# Fitting a nanobody to a Microviridae DNA binding protein

How does a binder cover a greasy surface without stranding the charges beside it? That was the problem posed by this DNA binding protein from unclassified Microviridae, where phenylalanines and valines lay among aspartates and basic residues. Hydrophobic groups gain from burial, whereas polar groups need partners to replace the water they lose.

Everything said here about binding comes from computed structures, not measurements.

Target, possibly one domain of the protein: MRTNIFSVYDSKALCYGVPFFMATVGAAVRAFQDVANDVNSVINRHPMDFVLYKIGEFDDEKGIVESLQPFISLGHGGDFVKPVSGVLKMTEGVK

Starting nanobody: QVQLVESGGGLVQAGDSLRLSCAASGRNFNLYYMGWFRQALGKEREFVAVISFSGRSTYYTDSVKGRFTISRDNAKNTVYLQMNSLKPEDTAVYYCARVLTSRLEDVTSEDDAGYWGQGTQVTVSS

A model of the two together, with the target as the first chain:
């Protein structure tokens, strides 16, 4: 079985984050999107500073890590941050 | 649901060392910048140190440079603050928080952070 390896490139620190493993690309994208939409994250505040990459695969039968070259960009934080909709306030007009 | 729990505070003498820990629960810890802030009695909460995702970029307030070291262990979902050569001026409640600015040198106040722990008291007697 092969497991995907991902990292987030941090353009202000000029480095890649610690690699993490997900069974699918979709799972990694969801995790990144969840953090990008968390108002208490640096990715939410500065979404264009961060890029999610698939950087390799791990083969659990052979114990081999295979690096991709080039890495596959899965998008910037800005690609996943949802625009803040206006708050709909129901004002009571009771008289 | 995320919780940040600080530990390791206590009463020490000037010149002593302490190591603070911040245990984070919840998912995706490796995708959050983390930092330490402190609040002395009657003062605003002030910035102490910040660390990037990988731990390779750090920044400190001037008064602790060379004495304090921030680090992280993403496998344990934990951030540390090693405090050496402690002074009475370091007496405060120390808080762990998520840092919200990617320009680490621009972290100056609690407005640059969110989602606070409950804090741990550090008291340094002369």
């Amino acid at each position: 079985m092969r497991t995907n390896i991902f990292s987030v490139y941090d353009s202000k620190a000029l480095c890649y984050g610690v690699p993490f493993f997900m069974a699918t690309v979709g799972a990694a994208v969801r995790a990144f999107q969840d953090v990008a939409n968390d108002v208490n994250s640096v990715i939410n505040r500065h979404p264009m500073d961060f890029v999610l990459y698939k950087i390799g695969e791990f083969d659990d039968e052979k114990g081999i890590v295979e690096s991709l070259q080039p890495f596959i960009s899965l998008g910037h934080g800005g690609d996943f941050v949802k625009p803040v909709s206006g708050v709909l306030k129901m004002t009571e007009g009771v008289k | 649901q995320v919780q940040l729990v600080e530990s390791g505070g206590g009463l020490v003498q000037a010149g002593d060392s302490l190591r603070l820990s911040c245990a984070a629960s919840g998912r995706n810890f490796n995708l959050y910048y983390m930092g330490w802030f402190r609040q002395a009695l009657g003062k605003e909460r002030e910035f102490v140190a910040v660390i990037s995702f990988s731990g390779r970029s750090t920044y400190y307030t001037d008064s602790v440079k060379g004495r304090f070291t921030i680090s992280r262990d993403n496998a344990k979902n934990t951030v540390y603050l090693q405090m050496n050569s402690l002074k009475p001026e370091d007496t405060a409640v120390y808080y762990c928080a998520r840092v919200l600015t990617s320009r680490l040198e621009d972290v100056t106040s609690e407005d640059d952070a969110g989602y606070w722990g409950q804090g741990t008291q550090v008291t340094v007697s002369s």

Nanobody numbering is sequential. Each mutant was compared with its parent, the best design up to then. Mutations came in threes, so none could be judged alone.

## S54N+S57Q+D111Y

S54N+S57Q+D111Y was predicted to bind more weakly. In CDR2, Ser54 had rested against target Gly17 and Ser57 had grazed Ala13, while CDR3's Asp111 only brushed target Arg45. All the replacements were larger, but without a reliable pose, crowding remained a guess.

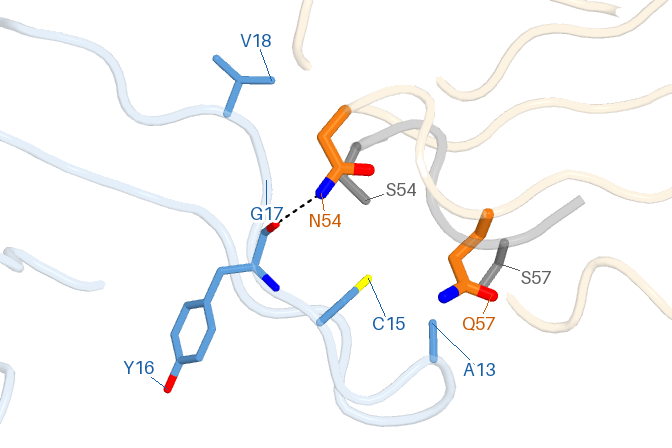
S54N and S57Q near target Ala13 and Gly17, with old side chains gray, new ones orange and target residues blue. In every panel, a dashed line is a polar contact in that particular model; some don't hold up in repeat predictions, and the text doesn't count them.

## L31Y+R56Y+R98Y

L31Y+R56Y+R98Y underperformed in silico, and its placement was uncertain. Leu31 had packed against target Val8 and Val35, Arg56 against Cys15, and Arg98 had formed a salt bridge with target Asp38. Tyrosine could not replace that charge, which plausibly contributed.

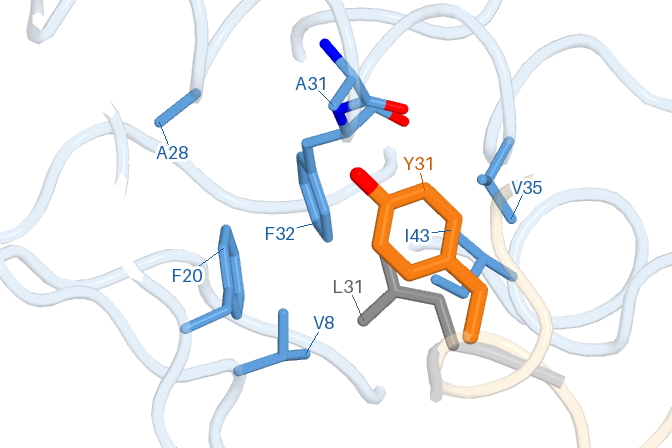
L31Y laid onto the parent's pose, near target Val8, Phe32 and Val35.

## Y33F+F53W+R98I

Y33F+F53W+R98I was predicted to be harmful and gave no dependable pose. It removed the salt bridge and the Tyr33 hydroxyl, which had hydrogen-bonded to target Asp10. Tryptophan may also have been too large where Phe53 had met target Val8, Val42, Ile43 and Phe50.

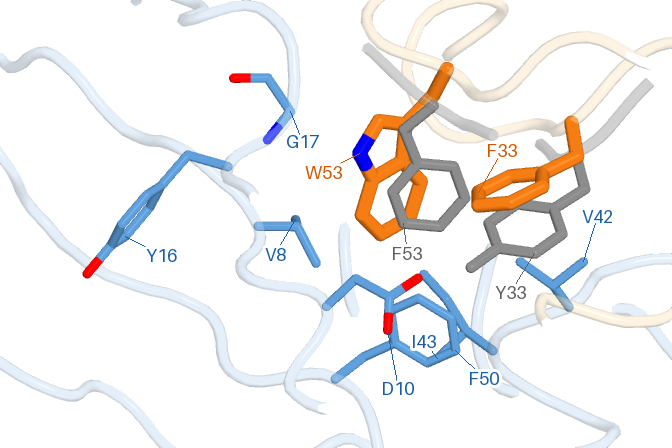
F53W and Y33F near target Val8, Asp10, Val42 and Phe50.

## N28M+F53L+S57I

N28M+F53L+S57I was predicted to bind far more tightly and became the parent. In CDR1, Asn28 had packed only against target Val35, whereas Met28 also reached Phe20, Met22 and Ala31. A long, flexible, nonpolar chain seemed well suited to that patch. Ile57 settled against target Ala13. Leu53 kept only target Phe50, so contacts alone did not show whether shrinking it helped.

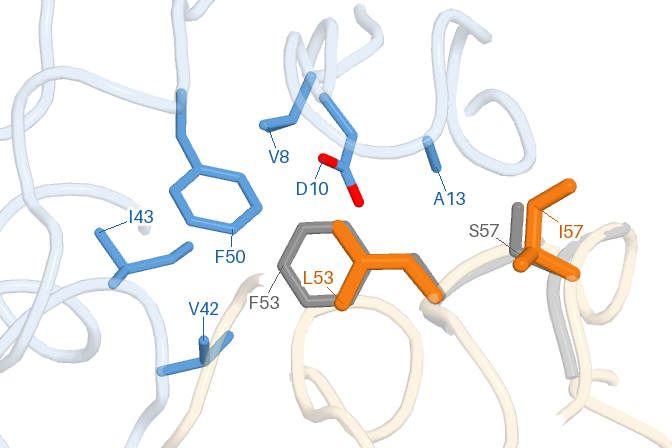
F53L and S57I near target Ala13, Val42 and Phe50.

## M28V+Y33M+D112S

M28V+Y33M+D112S underperformed badly in silico, with no trustworthy pose. Valine was probably too short to span the patch under Met28. The mutations also removed Tyr33's hydrogen bond and a salt bridge that the parent's Asp112 made with target Lys95.

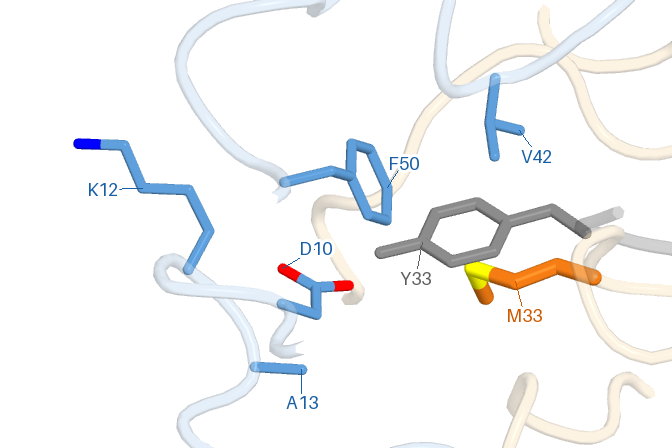
Y33M near target Asp10, Val42 and Phe50.

## Y33L+I57R+T101A

Y33L+I57R+T101A was predicted to bind more weakly. Leu33 retained target Val42 but lost Asp10 and Phe50. Arg57 still packed against target Ala13 and added a hydrogen bond to its backbone, while position 101 remained marginal. Elsewhere, Leu31 gained target Phe32 and Arg56 lost Cys15. The new hydrogen bond apparently did not offset the other changes.

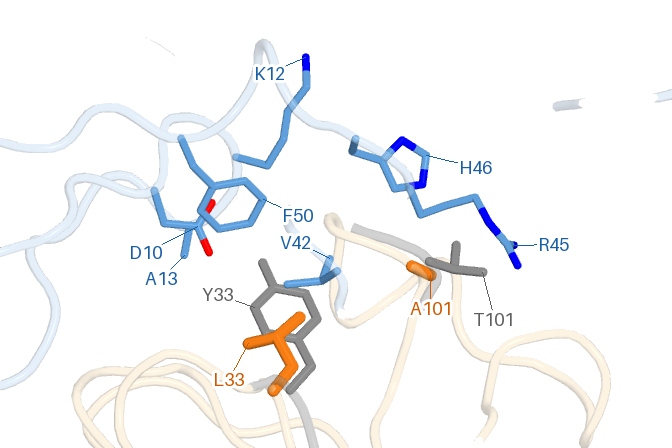
Y33L and T101A near target Asp10, Val42, His46 and Phe50.

## N30Y+L31R+D106S

The prediction for N30Y+L31R+D106S was much weaker binding, with no settled pose. Asn30 had only skimmed target Val18 and Phe20, and Asp106 had bonded to target Lys95 through a backbone hydrogen bond. L31R was a likely culprit, since it put a charge where leucine had covered the target's valines.

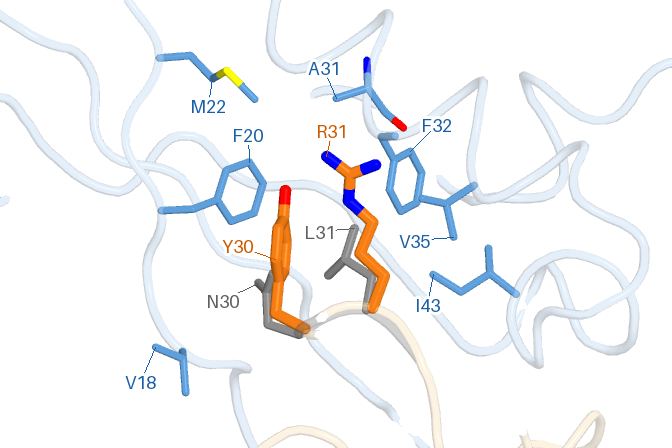
L31R and N30Y laid onto the parent's pose, near target Phe20, Phe32 and Val35.

## R98L+L100Y+D112T

R98L+L100Y+D112T was predicted to be very harmful. Leu98 still touched target Asn40, but the salt bridge to Asp38 was gone. Tyr100 kept target Asn40 and Arg45 while losing Ser41, and Thr112 let go of target Lys95. The remaining packing seemingly could not make up for the lost charge pairs.

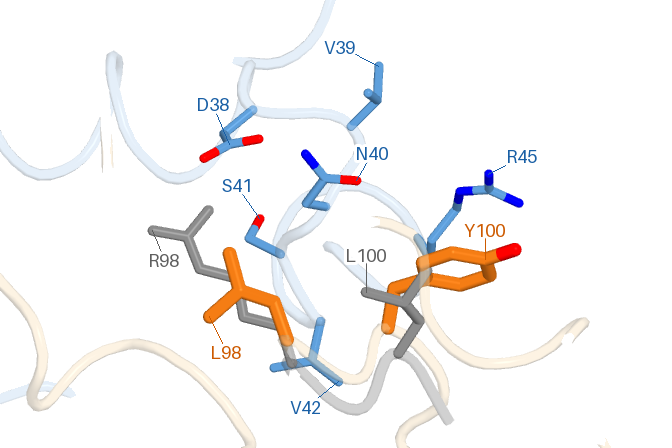
L100Y and R98L near target Asp38, Asn40, Ser41 and Arg45.

## M28L+I57S+E110S

M28L+I57S+E110S underperformed in silico. Leu28 held target Ala31 and Val35 but no longer reached Phe20 or Met22, suggesting that length mattered as well as hydrophobicity. Ser57 merely grazed target Ala13, and position 110 had no lasting contact before or after.

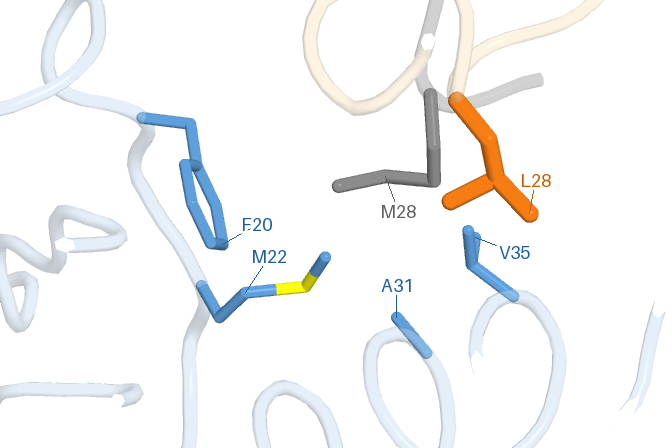
M28L near target Phe20, Met22, Ala31 and Val35.

## Y33L+V99P+Y115I

Y33L+V99P+Y115I was predicted to bind far more weakly and could not be placed reliably. Tyr33 had engaged target Asp10, Val42 and Phe50, and Tyr115 had leaned on Asn40. Val99 had hardly touched the target, but proline may have distorted CDR3 between Arg98 and Leu100.

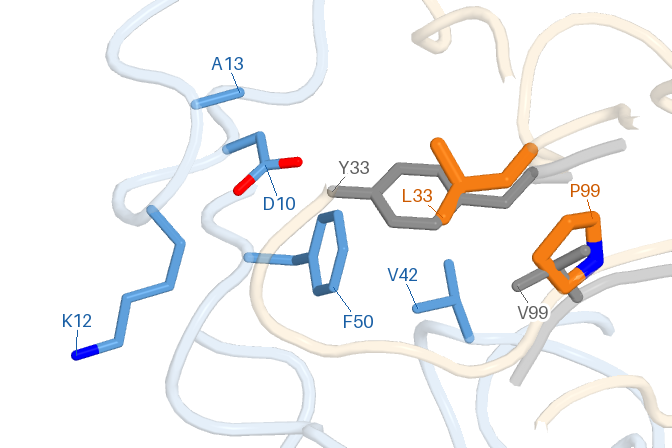
Y33L and V99P near target Asp10, Val42 and Phe50.

## N30L+L31M+Y33T

N30L+L31M+Y33T outperformed its parent in silico and replaced it. Leu30 packed against target Phe20, which asparagine had only skimmed. Met31 kept target Val8 and Val35 and added Phe20 and Phe32. Thr33 retained only target Val42, and Arg56 lost Cys15. Fuller coverage of the aromatic patch probably outweighed these losses, and the hydrogen bond to target Asp10 proved dispensable in this combination.

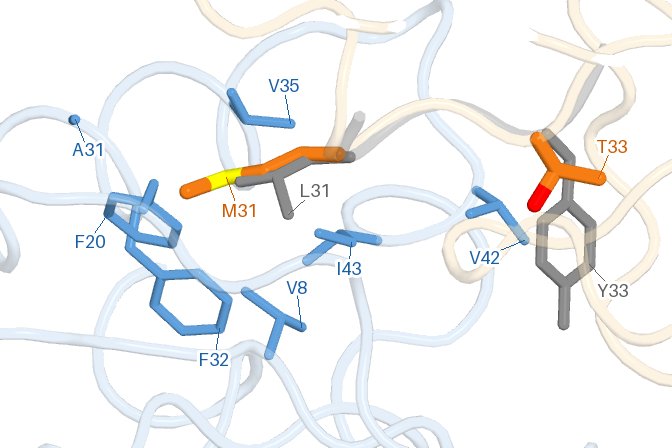
L31M and Y33T near target Val8, Phe20, Phe32 and Val42.

## R98K+G114F+Y115F

R98K+G114F+Y115F was predicted to be severely harmful, leaving the pose unresolved. Lysine preserved the charge facing target Asp38, though not arginine's broad, hydrogen-bonding guanidinium group. Gly114 and Tyr115 had both lain by target Asn40, so a ring replacing glycine, or the lost hydroxyl, could equally have been responsible.

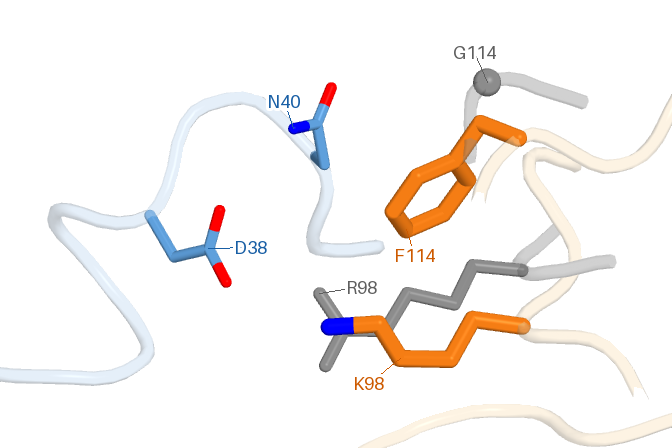
R98K and G114F near target Asp38 and Asn40.

## L30V+Y32E+L53F

L30V+Y32E+L53F fell far below the parent in silico, without a credible pose. Tyr32 had packed against target Val35, Asp38 and Ser41 and hydrogen-bonded to that aspartate, which glutamate would be expected to repel. The mutations also shortened Leu30 beside target Phe20 and restored a ring where Leu53 now met target Val8 and Phe50.

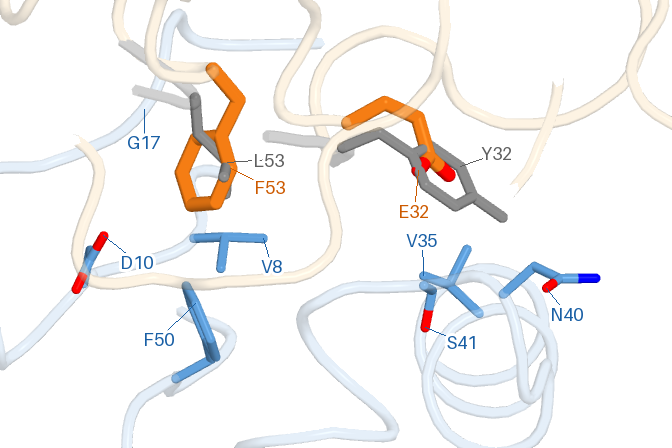
L53F and Y32E near target Val8, Val35, Ser41 and Phe50.

## V99A+L100A+S102A

Much weaker binding was predicted for V99A+L100A+S102A, and no firm pose emerged. Val99 had made little contact, but Leu100 had covered target Asn40, Ser41 and Arg45, and Ser102 had hydrogen-bonded to target Asp49. Alanines offered neither the bulk nor the hydroxyl, probably loosening CDR3.

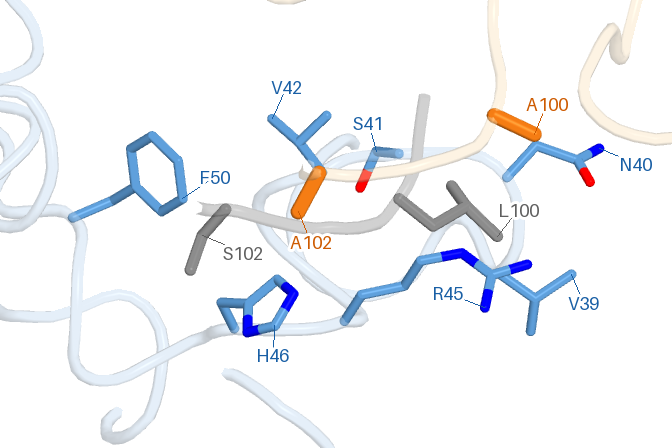
S102A and L100A near target Asn40, Arg45, His46 and Phe50.

## T33G+S54R+S102H

T33G+S54R+S102H underperformed sharply in silico and lacked a convincing pose. Glycine removed the side chain touching target Val42, and arginine added bulk where Ser54 had skirted target Cys15 through Val18. Histidine may not have fitted Ser102's niche among target Lys12, His46, Asp49 and Phe50.

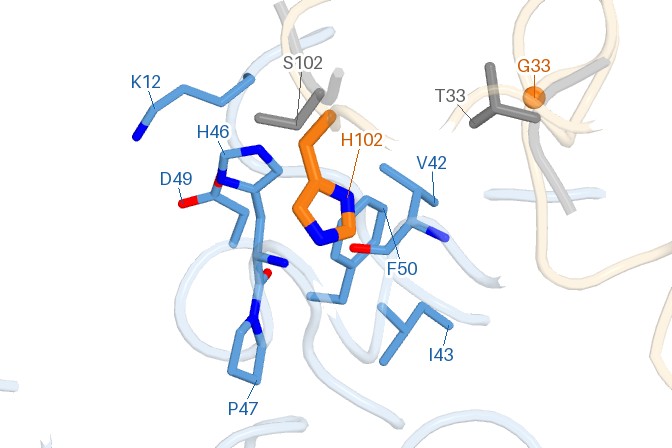
S102H and T33G laid onto the parent's pose, near target Lys12, Val42, His46 and Asp49.

## R27P+Y32F+S102E

R27P+Y32F+S102E was predicted to bind much more weakly, again with uncertain placement. Arg27 had been peripheral, though proline could have reshaped CDR1. Phe32 lacked the hydroxyl for target Asp38, and Glu102 put a like charge beside target Asp49, so both aspartates probably lost a hydrogen-bond partner.

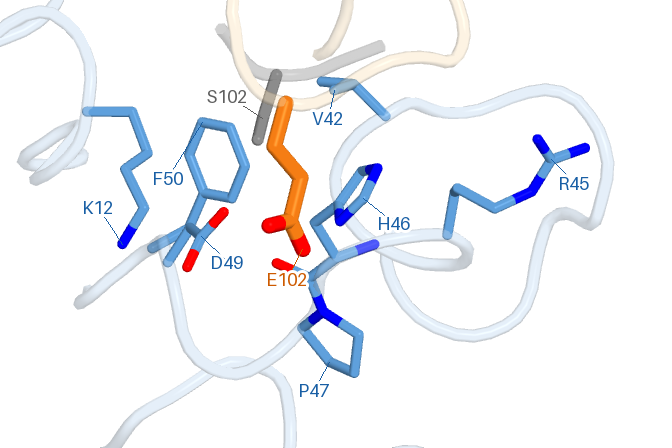
S102E laid onto the parent's pose, near target Lys12, His46 and Asp49.

## What the target asked of a binder

The best design carried N28M+F53L+S57I and N30L+L31M+Y33T. It far outperformed the starting nanobody in silico, with a confidently modelled interface.

Final nanobody: QVQLVESGGGLVQAGDSLRLSCAASGRMFLMYTMGWFRQALGKEREFVAVISLSGRITYYTDSVKGRFTISRDNAKNTVYLQMNSLKPEDTAVYYCARVLTSRLEDVTSEDDAGYWGQGTQVTVSS

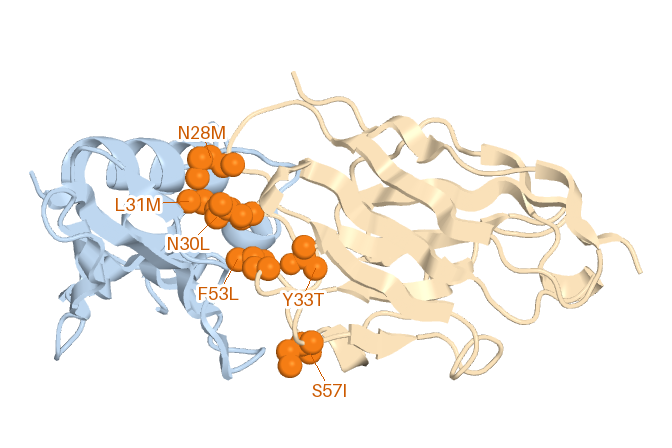
The final complex, with the target pale blue, the binder pale orange and side chains that differ from the start as orange spheres.

The predictions favored flexible hydrophobic side chains in CDR1: Met28, Leu30 and Met31 together covered target Val8, Phe20, Met22, Ala31, Phe32 and Val35. Modest side chains sufficed nearby, with Thr33 on target Val42, Leu53 on Val8 and Phe50, and Ile57 on Ala13.

They also favored keeping the original polar partners: Tyr32 and Arg98 for target Asp38, and a small hydroxyl at 102 for target Asp49. Leu100 and Tyr115 supplied packing around target Asn40. Every mutant altering one of these positions fared worse, although always alongside other mutations.

With that same caveat, the predictions argued against shortening Met28, placing a charge or ring at 31, putting large aromatics at 53, introducing proline at 27 or 99, and facing the target's aspartates with acidic side chains.